Researcher: This site on bacterial dihydrofolate reductase mixes greasy side chains with polar and charged ones, across helices and loops. How does a minibinder cover the former while satisfying the latter?

The target is: MVVSLIEKLANGSSCRQKIIIAAIDKNNLIGAGDALPWHIPEEYQQFLDFIAGNTVIWGRITWTLFSKIPPSKNNLVLSYEQLYLPGAQVVTSIAEAFRIAETFSQDIFIAGGASVYRQTLHLVDKLYLSVIHGEYSGDVYFPVFDPADWIVETHTAFERYDFLIYKAKSSV

The starting binder is: SLSEEEELARAREAYRALRRSGDFRPDELTLELFRSGDPRRIQKFFRGMGMIGLSPESAVELARESLAE

Modeller: Replacements offer clues, each step being compared with the running best. All structures and binding outcomes here are computed, not measured.

Researcher: Take D27S+L29Y. The binder's loop residue Asp27 hydrogen-bonds to the backbone of target Ile94 and Ala95, while Leu29, in helix 2, nestles among target Leu5, Ile6, Leu9, Ala95 and Leu123.

Modeller: The pair is much less likely to bind, by the model, and has no reliable placement. Serine may fall short of the backbone, or tyrosine may crowd the hydrophobic patch.

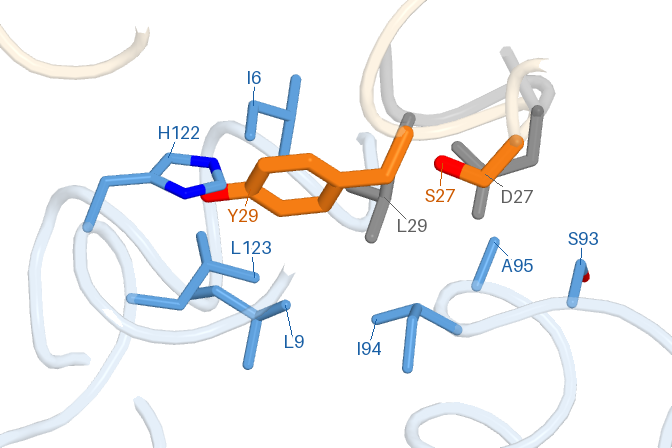
D27S+L29Y on the earlier pose near target Ile6, Ile94 and Ala95, with old side chains gray, new ones orange and target residues blue. Here and below, any dashes link polar atoms that lie close in one sampled model; only those that persist from model to model count as bonds in the text.

Researcher: What about R40H+F45E in helix 3? Arg40 has no lasting partner, and Phe45 leans on target His122.

Modeller: Predicted binding is far weaker, with the docking uncertain. Trading an aromatic contact for a carboxylate is a plausible cause, though His40 could contribute.

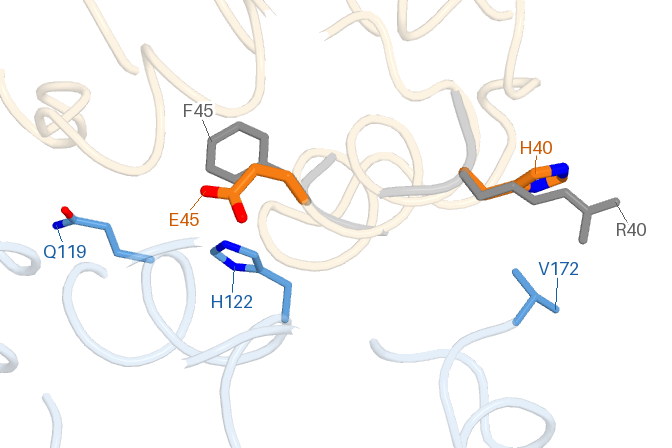
R40H+F45E on the earlier pose near target Gln119 and His122.

Researcher: And D23T+L29F? The binder's Asp23 has a backbone hydrogen bond with target Ser115, and Leu29 occupies the hydrophobic patch.

Modeller: A much weaker binder is expected, with no settled position. Phenylalanine is still greasy, so shape may matter at 29, but Thr23 confounds that reading.

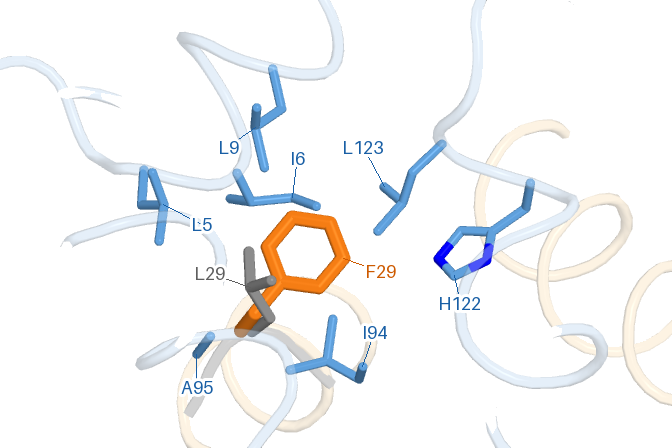
L29F on the earlier pose among target Leu5, Ile6 and Leu9.

Researcher: In E32I+K44L, the binder's Glu32 starts out hydrogen-bonded to target Ser4 and against Ile6. Lys44 just grazes target His122 and Lys169.

Modeller: This is predicted to bind far more weakly, and its contacts are unresolved. Removing two charges from the interface edge may be costly, but their effects are inseparable.

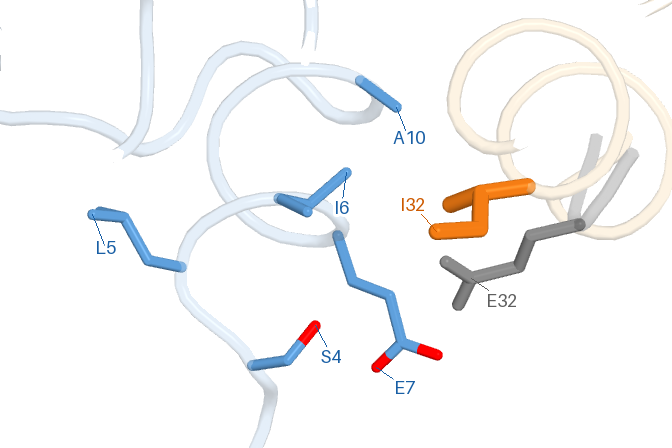
E32I near target Ser4 and Ile6.

Researcher: How does R47F+I52V fare? The binder's Arg47 forms a salt bridge with target Asp146, and its loop residue Ile52 touches target Val144.

Modeller: By the model it is less likely to bind, and no dependable complex emerges. Phenylalanine cannot form that bridge and valine has less reach, so either could be responsible.

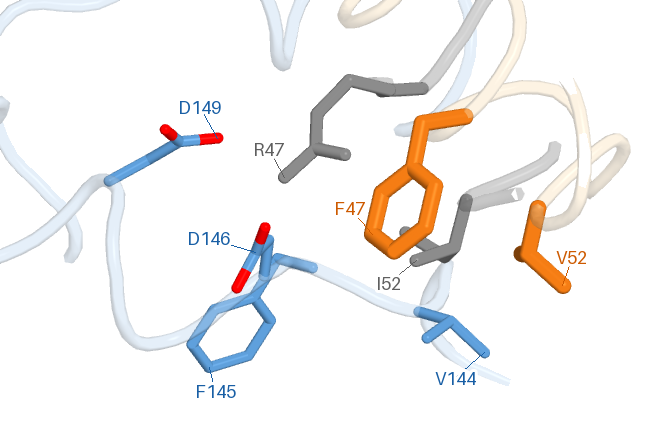
R47F+I52V near target Val144 and Asp146.

Researcher: Consider E28Y+E32W in helix 2. Glu28 touches target Ala95 and pairs with Arg99, while Glu32 meets target Ser4 and Ile6.

Modeller: Expected binding drops sharply, leaving the placement in doubt. Two large rings replacing two acids may be hard to accommodate.

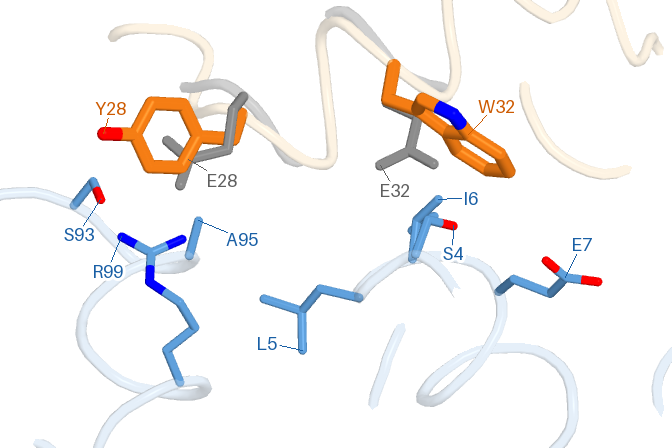
E28Y+E32W on the earlier pose near target Ser4, Ile6 and Arg99.

Researcher: What of D27E+M49I? Asp27 bonds to the target backbone, and Met49, in helix 3, lies against target Arg118.

Modeller: Conservative as they look, together they give much weaker predicted binding and no clear pose. A longer acid could misalign the hydrogen bonds, or branched isoleucine could fit worse than flexible methionine.

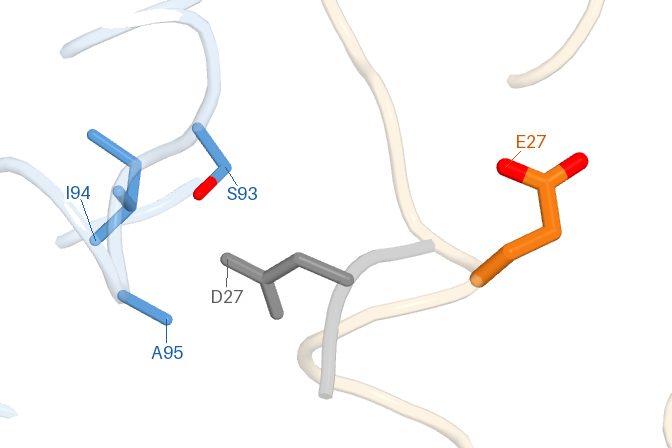
D27E on the earlier pose beside target Ser93, Ile94 and Ala95.

Researcher: With E28R+F45N, the residues replaced are the binder's partners for target Arg99 and His122.

Modeller: The model finds it much less likely to bind and cannot place it firmly. Arg28 might repel target Arg99, while asparagine lacks phenylalanine's broad face.

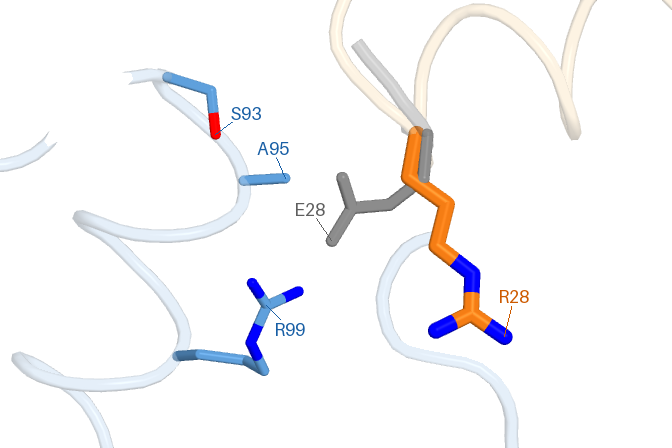
E28R on the earlier pose near target Ala95 and Arg99.

Researcher: Does F45K alone matter, replacing the ring beside target His122?

Modeller: It is expected to be a far weaker binder, without a trustworthy pose. Along with the glutamate and asparagine variants, this suggests that binder position 45 needs a nonpolar surface. The starting design remains the running best.

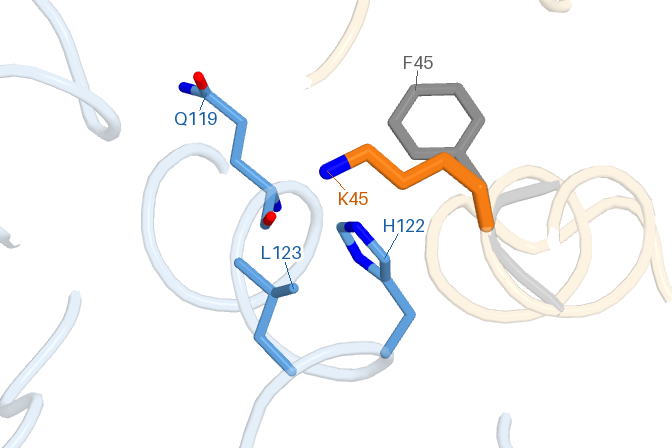
F45K on the earlier pose near target Gln119 and His122.

Researcher: V60A+E61R falls in helix 4, where neither residue has a consistent target contact.

Modeller: The pair is predicted to bind more tightly and becomes the running best. Neither new residue engages the target steadily, so contacts do not explain the gain.

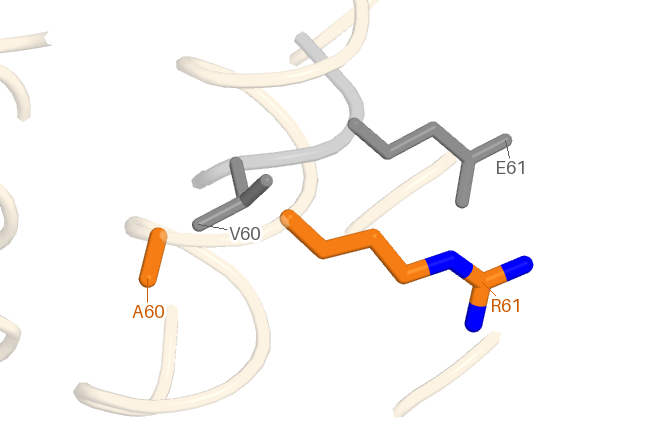
V60A+E61R, with no target residue close enough to draw.

Researcher: And L29E? The binder's Leu29 now sits among target Ile6, Leu9, Ala10, Ile94, Ala95 and Phe98.

Modeller: That alone makes binding much less likely, by the model, and the docking unreliable. Burying a carboxylate there probably costs hydration with little in return. Given the aromatic variants too, the patch seems to prefer a compact aliphatic group.

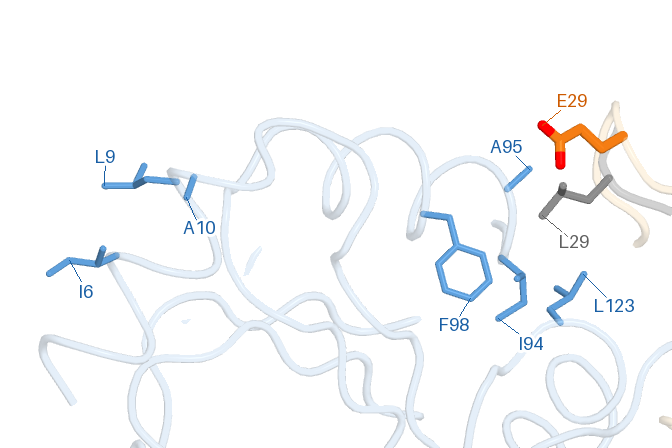
L29E among target Ile6, Leu9, Ile94 and Phe98.

Researcher: What about E32L? The binder's Glu32 now touches target Ile6, Glu7 and Ala10, with its charge close to that of Glu7.

Modeller: Predicted binding is about the same, so the running best keeps glutamate. Leu32 touches target Ile6 and Glu7, and binder Arg41 picks up target Ala10. Relieved repulsion may offset lost contact. The acid appears dispensable here, so the earlier losses involving position 32 may reflect shape or the accompanying replacements.

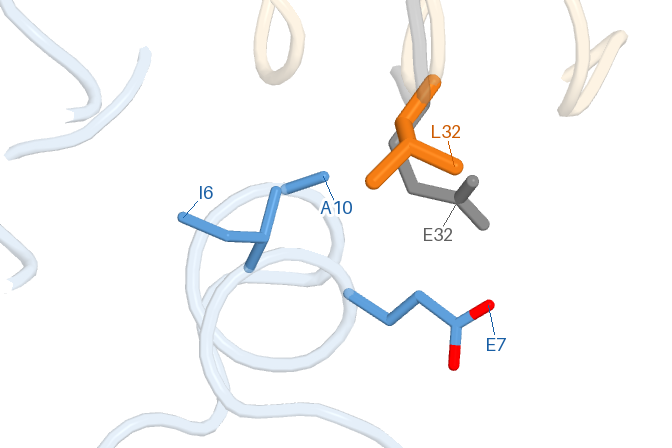
E32L beside target Ile6, Glu7 and Ala10.

Researcher: In helix 3, G48A replaces a glycine that only brushes target Arg118, Leu121 and Pro143.

Modeller: A much stronger binder is expected, and it becomes the running best. Ala48 rests against target Arg118 and Leu121. The binder's Met49 gains target Gln119, and its Arg47 gains target Val144 while losing the Asp146 bridge. The methyl probably fills a small gap, and may also steady the helix.

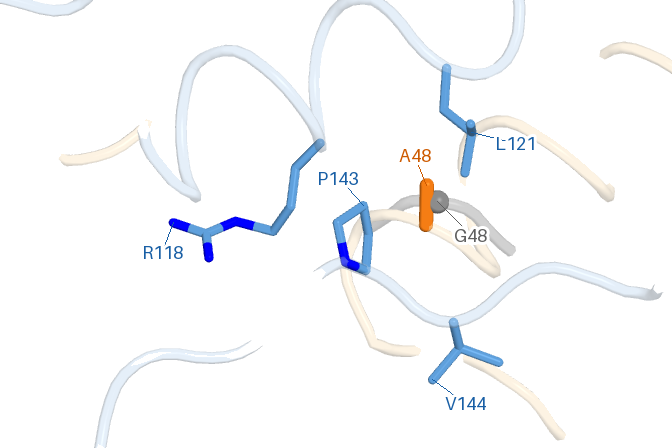
G48A near target Arg118, Leu121 and Pro143.

Researcher: Then R41A+A48R? The binder's Arg41 touches target Asn11 and hydrogen-bonds to the His122 backbone, while Ala48 meets target Arg118 and Leu121.

Modeller: It is predicted to bind far more weakly, with no stable arrangement. Arginine may overfill the space and repel target Arg118, though losing Arg41's bond could also matter.

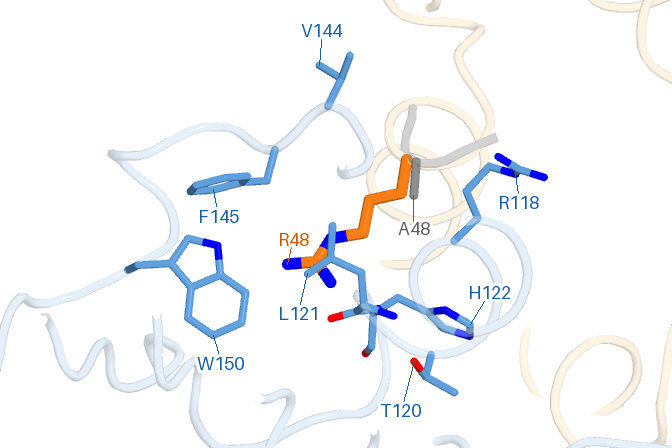
A48R on the earlier pose near target Arg118 and Leu121.

Researcher: How about F24S+L29Y? The binder's loop residue Phe24 lies against target Gln119, and Leu29 fills its hydrophobic patch.

Modeller: Binding becomes much less likely, by the model, and the pose is uncertain. Tyrosine at 29 again accompanies a large loss, consistent with crowding, but removing Phe24's ring may contribute.

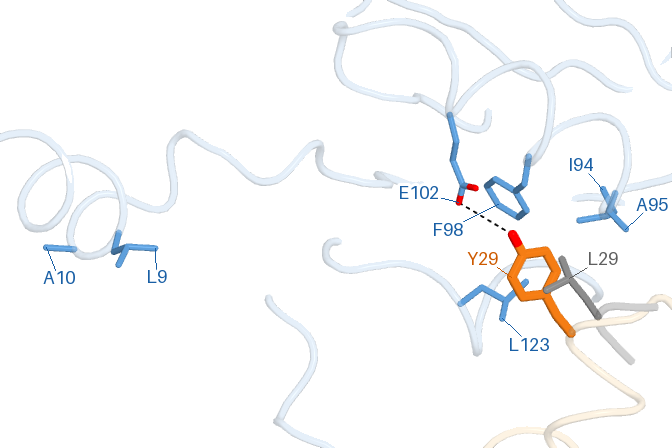
L29Y near target Leu9, Ile94 and Phe98.

Researcher: And L29K+R47M? Leu29 is in that same patch, and the binder's Arg47 now touches target Val144 and bridges to Asp149.

Modeller: Expect a far weaker binder, with no convincing placement. Lysine would put charge in a greasy environment and methionine forfeits the bridge, so both are suspects.

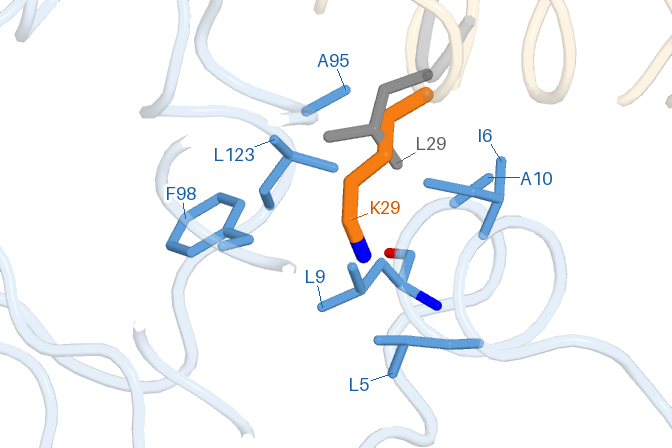
L29K on the earlier pose among target Ile6, Leu9 and Phe98.

Researcher: What does R25V+E28P do? The binder's loop residue Arg25 touches target Tyr80. Glu28 meets target Ile6 and Ala95 and bridges to Arg99.

Modeller: Tighter binding is predicted, making this the running best. Val25 skims target Gln119, and Pro28 sits against target Ser93. Binder Asp27 gains contact with target Ile94 and a backbone hydrogen bond with Gln119, giving up its packing against Ala95. Binder Leu29 trades target Leu9 and Ala10 for Leu5. Proline may stiffen the start of helix 2, but neither replacement can take sole credit. Position 28's salt bridge appears dispensable.

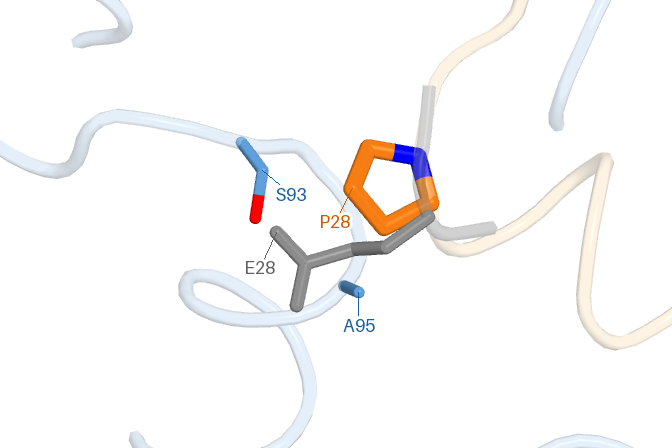
E28P near target Ser93 and Ala95, with the old binder laid onto the new pose.

Researcher: Which design comes out best overall?

Modeller: The one carrying R25V+E28P+G48A+V60A+E61R. It has a confidently modelled interface and is predicted to bind much more tightly than the start.

Its sequence is: SLSEEEELARAREAYRALRRSGDFVPDPLTLELFRSGDPRRIQKFFRAMGMIGLSPESAARLARESLAE

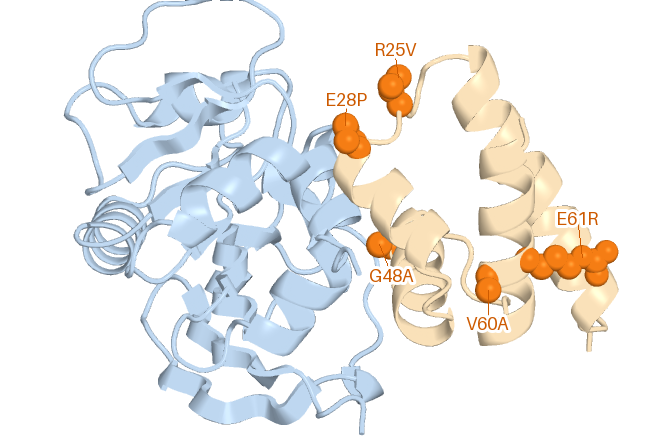
The final complex, with the target pale blue, the binder pale orange and side chains differing from the start as orange spheres.

Researcher: So what does this target want from a binder?

Modeller: The predictions favor leucine at binder position 29, among target Leu5, Ile6, Ile94, Ala95, Phe98 and Leu123, and phenylalanine at 45, now against target Gln119. They favor alanine over glycine at 48, although its direct contacts do not persist in the final model.

Around these, the binder's Asp27 and Arg41 hydrogen-bond to target backbone, and its Arg47 and Glu32 pair with target Asp149 and Arg99. Binder Phe24, Leu33 and Met49 cover target Gln119, His122 and Arg118 respectively. Their individual importance is less certain, and position 32 tolerated leucine earlier. Val25 with Pro28, and Ala60 with Arg61, are supported only as pairs.

The predictions argue most directly against an acid at 29 and lysine at 45. On evidence from paired replacements, they also discourage rings or lysine at 29, other polar residues at 45, arginine at 48 and removing the charge at 47.